# Side-chain swaps in a nanobody against ribosomal RNA large subunit methyltransferase E

A glutamate sits among the hydrophobic side chains of a largely helical surface on ribosomal RNA large subunit methyltransferase E from *Wolbachia pipientis* wMel. This surface was the target of a 123-residue nanobody. All structures and binding effects described here were predicted by computation, and none was measured.

Target sequence: MNDQYVQKTSKDGYRSRSAYKLVEMDNKFKLFQEGQKIIDLGASPGGWSQVASQKGANVVALDIKPMNAINGVEFIQCDIINEFEILREKFKDQKFDVILSDMAPESCGLKSLDHIRIMLLCEAALNFAKHFLSHGGTFVVKIFQGESDKDFCNELKKMFKTVKYFKPKSSRSESTEMYLVSLGFIGSKPSI

Starting binder: EVQLLESGGGEVQPGGSLRLSCAASGFTLRDHFMSWYRQAPGKQREWVSVIMLFGRTYYAESVKGRFTISRDNAKNTLYLQMSSLRAEDTAVYYCAKVTMRDFNVFEFDFSYWGQGTLVTVKP

This is the structural model for those sequences.
Amino acid sequence: MNDQYVQKTSKDGYRSRSAYKLVEMDNKFKLFQEGQKIIDLGASPGGWSQVASQKGANVVALDIKPMNAINGVEFIQCDIINEFEILREKFKDQKFDVILSDMAPESCGLKSLDHIRIMLLCEAALNFAKHFLSHGGTFVVKIFQGESDKDFCNELKKMFKTVKYFKPKSSRSESTEMYLVSLGFIGSKPSI
Amino acid sequence: EVQLLESGGGEVQPGGSLRLSCAASGFTLRDHFMSWYRQAPGKQREWVSVIMLFGRTYYAESVKGRFTISRDNAKNTLYLQMSSLRAEDTAVYYCAKVTMRDFNVFEFDFSYWGQGTLVTVKP
Repeated sequence: MNDQYVQKTSKDGYRSRSAYKLVEMDNKFKLFQEGQKIIDLGASPGGWSQVASQKGANVVALDIKPMNAINGVEFIQCDIINEFEILREKFKDQKFDVILSDMAPESCGLKSLDHIRIMLLCEAALNFAKHFLSHGGTFVVKIFQGESDKDFCNELKKMFKTVKYFKPKSSRSESTEMYLVSLGFIGSKPSI
Repeated sequence: EVQLLESGGGEVQPGGSLRLSCAASGFTLRDHFMSWYRQAPGKQREWVSVIMLFGRTYYAESVKGRFTISRDNAKNTLYLQMSSLRAEDTAVYYCAKVTMRDFNVFEFDFSYWGQGTLVTVKP
């Protein structure tokens, strides 16, 4: 399983095997069209940005970690939680067609803390979608199956026409890793 | 710049209650994850609670059911309501603005901490 995708990753020139998870999702949900504007959250080392850029999208990649340049991809090294005000000002008056997040914490060995950290990343990514996703846009976020994923999915259903769980074939079968693919952004109610 | 100012600490008898406040300036509290920590004399810092962007809250097991984190976005202020206080709750309490680094290791970098407020639970 993992050896197959590691070897294929090197052969195809992808920076990470996670690229094939996004290829699977694009095959199923038709995520990308030429000329789209896309944010890739937690992009380093750049596998997902490569996939999106190869489909003709204009990609803005964000990560706290450094990333080697990719042709056609604008990279901003930043803390998307701590520096949100700066990013909101930078992207004001802009809307994106697709927002992607493959962010996950490194495991610390304490399952309850890992769960909190996972949900924090999911909420940070959704906050980007609420601010910057176009009407009709697509939001893809990594989750881990557990107690809070149903509540998060229900929250997405309030803001999108369609929300689907997706388990990539390239994921390990014992992993609880999944993706929520949310299509047709209808927005959130205006704040008063 | 970013400033966090804790208040509301003091001495209390076992079983008592206190409400801590953390006034934030230099950023909009609504758009950030906010956390409480505490540090007893001679001990390492201990995470207490976090409030998430959309209002979900989480607590350390040692305080679950006794402490409630909340915020008032209009006042840009974070709160910790403490009840059923015990001697082991004696500590300096700090509020913190969560960063991505804290996120990866859950050690909460001190980049954005308040000065702290002392809570003493009498024997």

Residues are numbered sequentially along each chain, without an antibody numbering scheme. Each round modified the baseline, meaning the best design so far, and was compared with it.

## Round 1: H32R

With H32R in CDR1, the binder was predicted to bind much as before. Histidine had touched target N82 and hydrogen-bonded to E85, whereas arginine formed a salt bridge with E85 in a shifted pose. The exchange apparently balanced out, and histidine stayed.

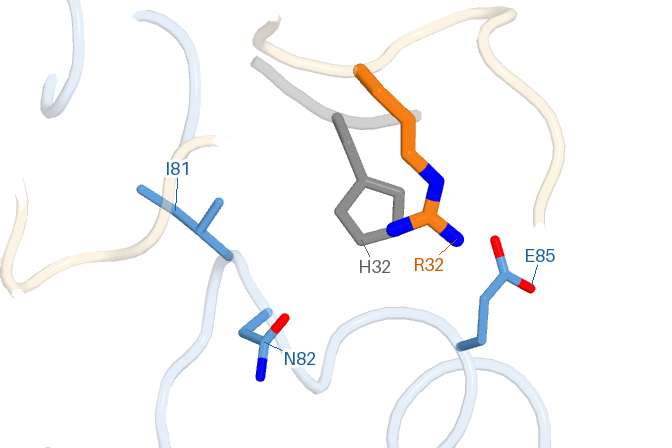
H32R beside target I81, N82 and E85, with the old side chain gray, the new one orange and target residues blue. Here and below, any dashes link polar atoms that lie close in one sampled model; a bond that most other predictions lack is treated as absent in the text.

## Round 2: M100D/N104G

The binder with M100D/N104G in CDR3 was expected to bind more avidly, and became the baseline. Methionine had lain against target D79, I81 and L121, while asparagine had only grazed the surface. Neither replacement made a steady contact, but the pose shifted, bringing binder D31 to target H131 and binder F103 to target I116. The benefit may have been indirect, and neither swap can be credited alone.

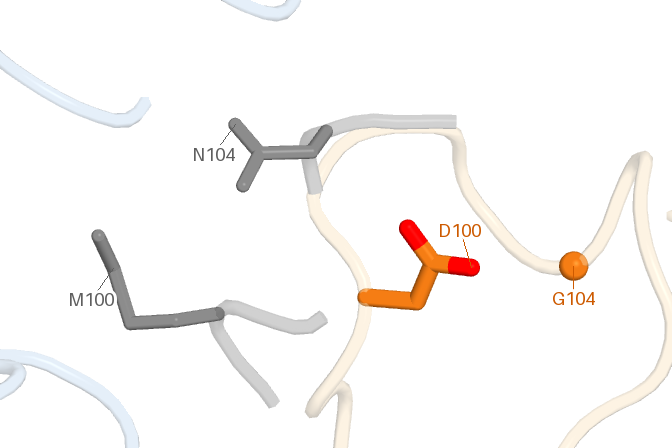
M100D/N104G, with the old binder overlaid on the new pose and no target residue near enough to draw.

## Round 3: R56D/Y58M

The CDR2 variant R56D/Y58M performed far worse than the baseline in the predictions and was dropped. Arginine had formed a salt bridge with target D151, tyrosine had rested on H115 and I116, and both had hydrogen-bonded to S148. The variant could not be placed reliably, though repulsion between the new aspartate and target D151 is a plausible contributor.

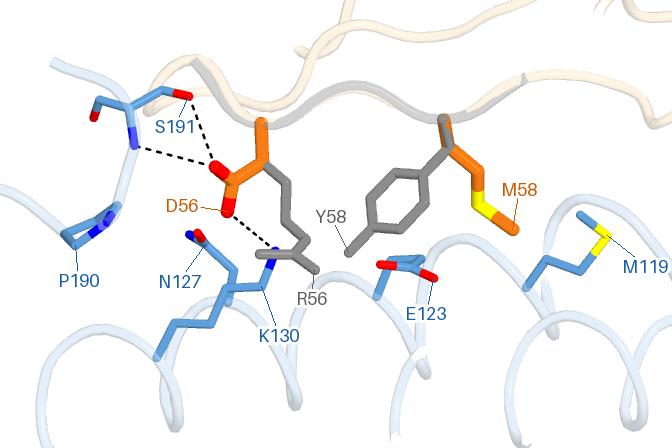
R56D/Y58M, with the old binder overlaid on the new pose, near target M119, E123, N127 and K130.

## Round 4: D100L/F103Y/G104N

Predicted binding for D100L/F103Y/G104N in CDR3 was weaker, so the baseline stood. Leucine reached target I81 and L121, and asparagine brushed E106 and R117. Binder F103 had covered target L113, I116 and L120, but in the shifted pose tyrosine hydrogen-bonded to target D63 and met M103 and L121. Leaving the original hydrophobic patch may have outweighed these gains.

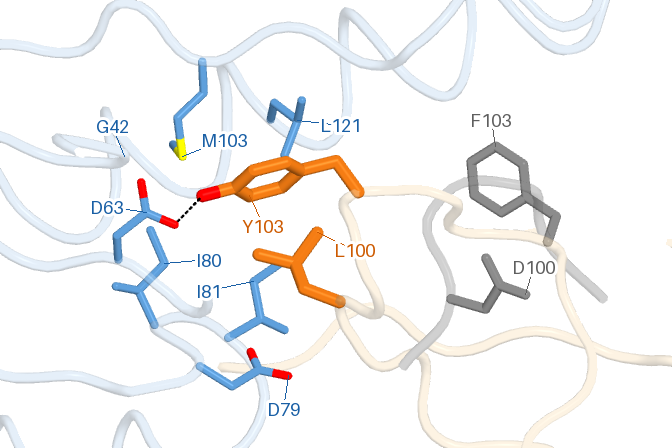
F103Y and D100L, with the old binder overlaid on the new pose, near target D63, D79, I81, M103 and L121.

## Round 5: M52L/T99S

With M52L/T99S, modelled binding was about the same, and the pair was not kept. In CDR2, methionine had contacted target M119 and L120, whereas leucine contacted M119 and E123. In CDR3, serine preserved threonine's backbone hydrogen bond to target N82 but lost its packing there.

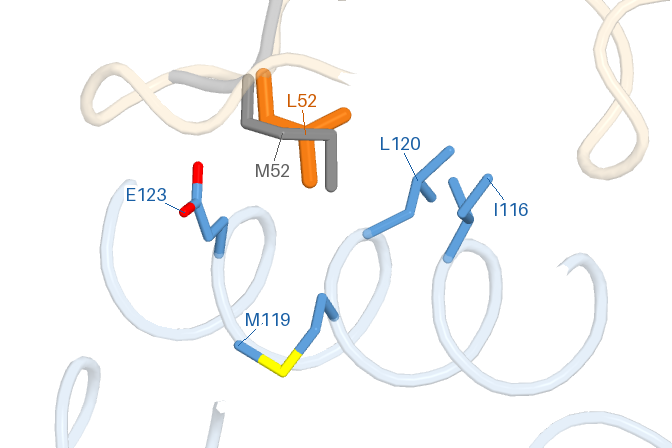
M52L beside target I116, M119, L120 and E123.

## Round 6: V50Y

The binder with V50Y in CDR2 was expected to bind far less avidly and was discarded. Valine had lightly touched target I116, while tyrosine found no stable partner, and binder F54, R56 and Y58 each lost a contact. The bulky ring probably disturbed the neighbouring loop.

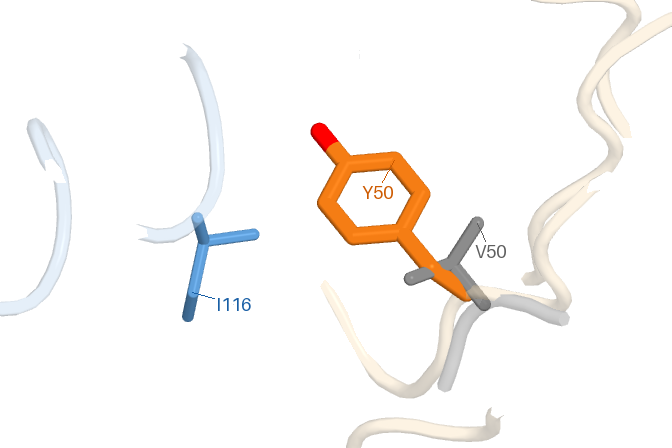
V50Y near target I116.

## Round 7: R30K/F33L/R101G

The R30K/F33L/R101G variant fared far worse in the predictions and was set aside. In CDR1, F33 had spanned target I81, L120, E123 and A124, but leucine reached only L120. In CDR3, glycine gave up arginine's salt bridge to target D79 and its packing against I81 and L121. Binder position 30 had little contact to lose, so the other swaps more readily explain the decline and the different pose, although none was isolated.

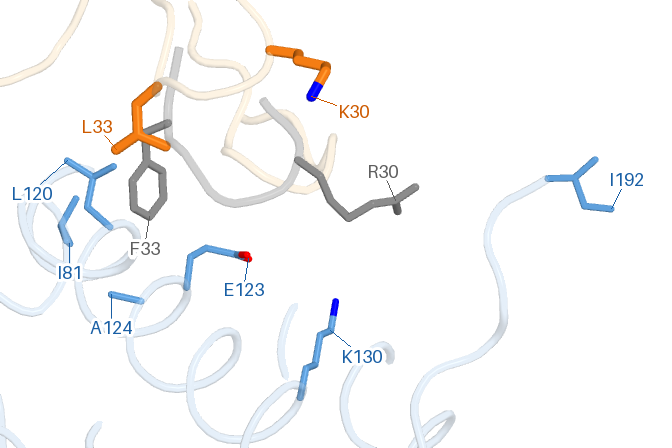
F33L and R30K with target I81, L120, E123, A124, K130 and I192.

## Round 8: M52L

Predicted binding for M52L alone was stronger, and this design became the baseline. Leucine retained methionine's contacts with target M119 and L120 and added E123, while binder F54 gained target K130. The branched side chain seemingly fitted this helix better, which suggests that T99S had cancelled its benefit in round 5.

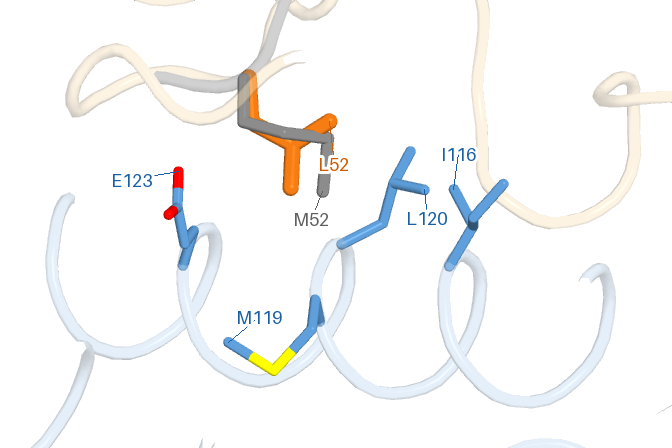
M52L among target I116, M119, L120 and E123.

## Round 9: L53I/V105G/F108N

With L53I/V105G/F108N, the binder was predicted to bind more avidly, and all three swaps were carried forward. In CDR2, isoleucine kept leucine's backbone hydrogen bond to target E123 and its contact with N127. In CDR3, neither old residue had held the target; glycine now skimmed target G109 and R117, and asparagine remained free. These local contacts do not explain the gain, but new hydrogen bonds may have helped, joining binder T28, Y58 and K97 to target E85, S148 and N82, respectively.

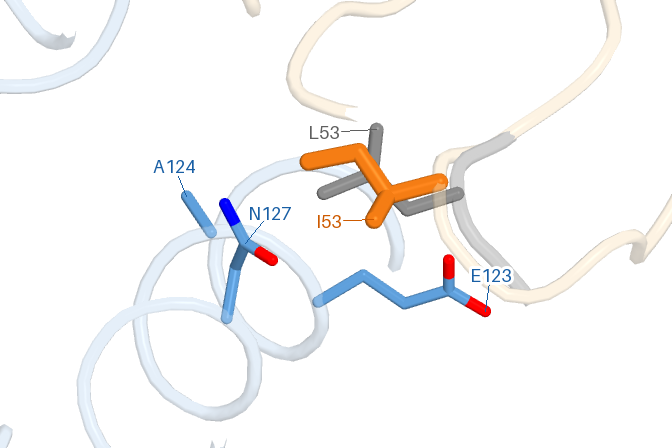
L53I beside target E123, A124 and N127.

## Round 10: R56V/D100I/F103V

The binder with R56V/D100I/F103V was expected to bind far less avidly and was not retained. V56 lost arginine's salt bridges to target E123 and D151, and V103 no longer reached target L113 or I116. Binder D100 had by now settled against target L120 and L121, with a backbone hydrogen bond to R117, and isoleucine preserved these contacts. The two valines were therefore the likelier causes.

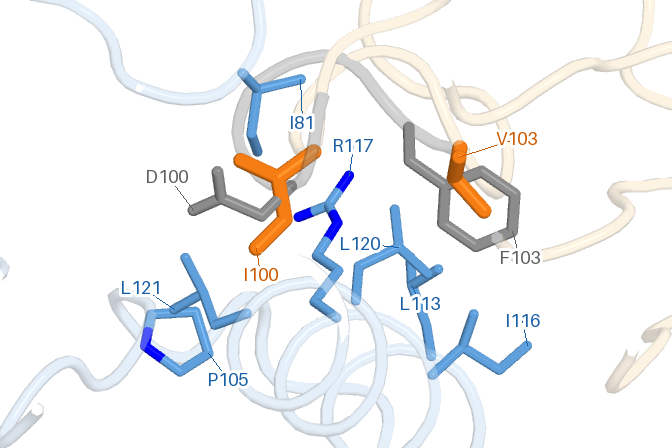
D100I and F103V with target L113, I116, R117, L120 and L121.

## Round 11: I53V/T99S/D100L

The I53V/T99S/D100L variant performed far worse in the predictions, leaving the baseline unchanged. Valine reproduced isoleucine's contacts, but serine lost threonine's packing against target I81. Leucine picked up I81 while forfeiting aspartate's backbone hydrogen bond to target R117. A less favorable seating of CDR3 is one possible explanation.

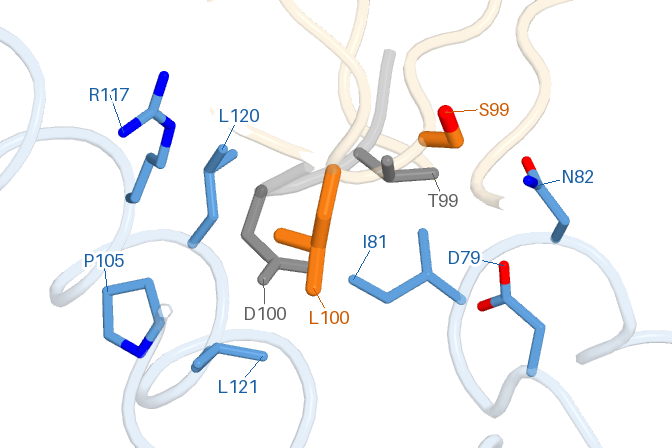
D100L and T99S with target D79, I81, N82, R117, L120 and L121.

## Round 12: I53K/K97N/E107V

Computed binding for I53K/K97N/E107V was far weaker, and the swaps were dropped. Binder I53 had engaged target E123 and N127; in CDR3, K97 had hydrogen-bonded to target N82, while binder E107 had lacked a steady partner. No dependable pose emerged, so the loss could not be traced to particular contacts.

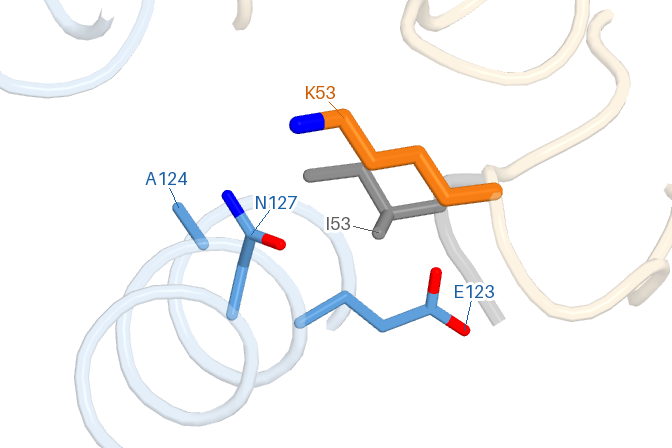
I53K with target E123, A124 and N127.

## Round 13: F27Y/L52R/F110Y

With F27Y/L52R/F110Y, the binder was predicted to bind far less avidly and was rejected. Y27 in CDR1 pressed more closely on target E85, while Y110 in CDR3 lost a faint contact with target N82. Arginine gained a salt bridge to target E123 and a hydrogen bond to S148, but surrendered leucine's contact with L120. The pose shifted, pulling binder F33 off target I81 and A124 and bringing like charges together, which probably cost more than the new bonds returned.

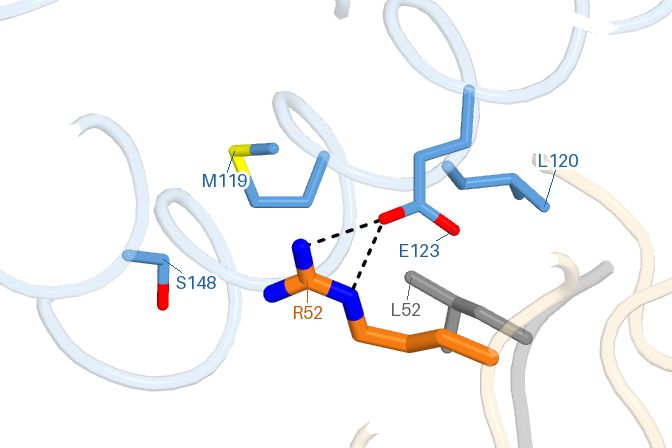
L52R beside target M119, L120, E123 and S148.

## Round 14: F27Y

The binder with F27Y alone was expected to bind about as avidly as the baseline, which was retained. Either ring merely brushed target E85. This tolerance pointed to L52R, F110Y or their combination as the source of the preceding loss.

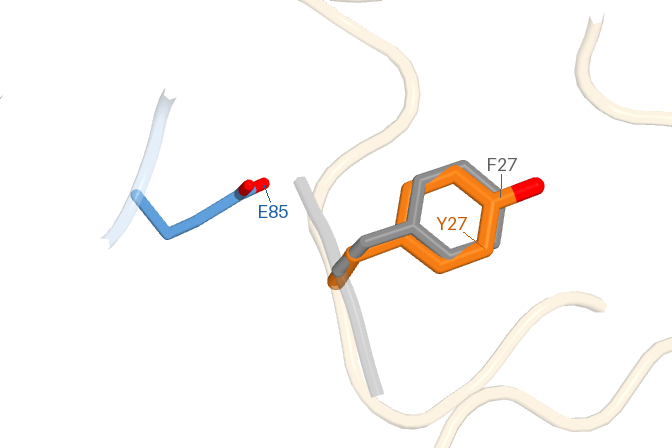
F27Y near target E85.

## Round 15: D31Q/Y58I/D100M

The D31Q/Y58I/D100M variant did far worse in the predictions and was not adopted. In CDR1, glutamine lost aspartate's salt bridge to target R88 and hydrogen bond to H131. Isoleucine still touched target I116 but, lacking a hydroxyl, made no bond to S148. As the pose shifted, methionine's backbone bonded to target D79 instead of R117. The lost polar contacts may have contributed jointly.

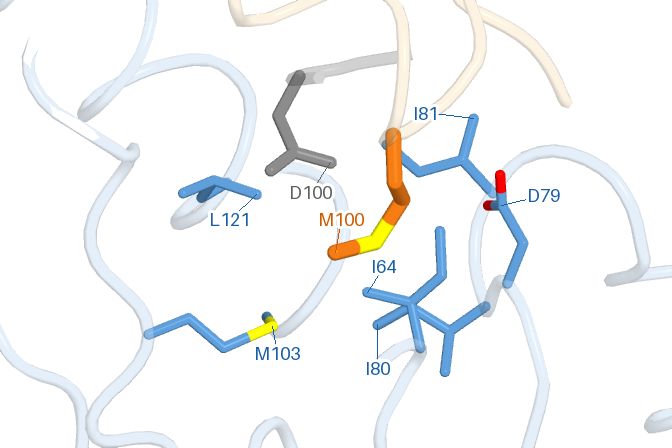
D100M, with the old binder overlaid on the new pose, near target D79, I81 and L121.

## The design carrying M52L/L53I/M100D/N104G/V105G/F108N

The best design was the baseline from round 9, which had a confidently modelled interface and was predicted to bind far better than the starting nanobody.

Final binder: EVQLLESGGGEVQPGGSLRLSCAASGFTLRDHFMSWYRQAPGKQREWVSVILIFGRTYYAESVKGRFTISRDNAKNTLYLQMSSLRAEDTAVYYCAKVTDRDFGGFENDFSYWGQGTLVTVKP

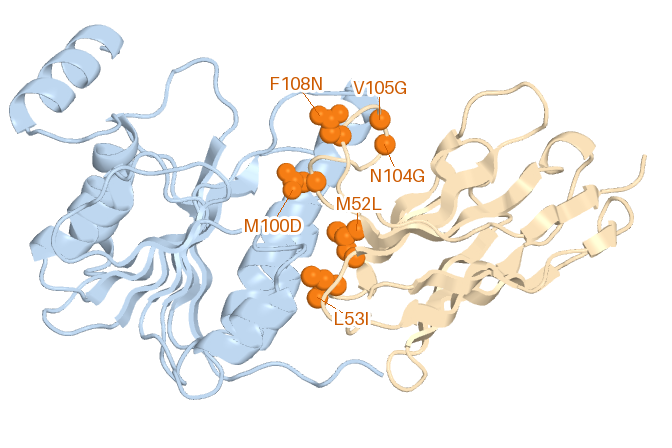
The whole final complex, with the target pale blue, the binder pale orange and side chains differing from the start as orange spheres.

The predictions favor hydrophobic coverage of the target's helices. Binder F33 covered target I81, L120 and A124, binder F103 and framework W47 covered target L113 and I116, and binder F54 lay along target L126 and K130. Leucine at binder position 52 was the only individually demonstrated improvement. Beside it, the backbone of binder I53 and F54 held the central glutamate, target E123.

Around this core, the predictions favor complementary polar groups: binder D31 opposite target R88, binder R56 opposite target E123 and D151, binder R101 opposite target D79, and binder Y58 within reach of target S148. In CDR3 they lean toward threonine at 99, aspartate at 100 and glycines at 104 and 105, although these preferences rest on combined swaps.

The clearest feature to avoid in the binder is a bulky ring at 50. Combinations that shrank F33 or F103, removed the peripheral charges, placed a positive charge at 52 or 53, or returned a hydrophobic side chain to 100 were also predicted to weaken binding.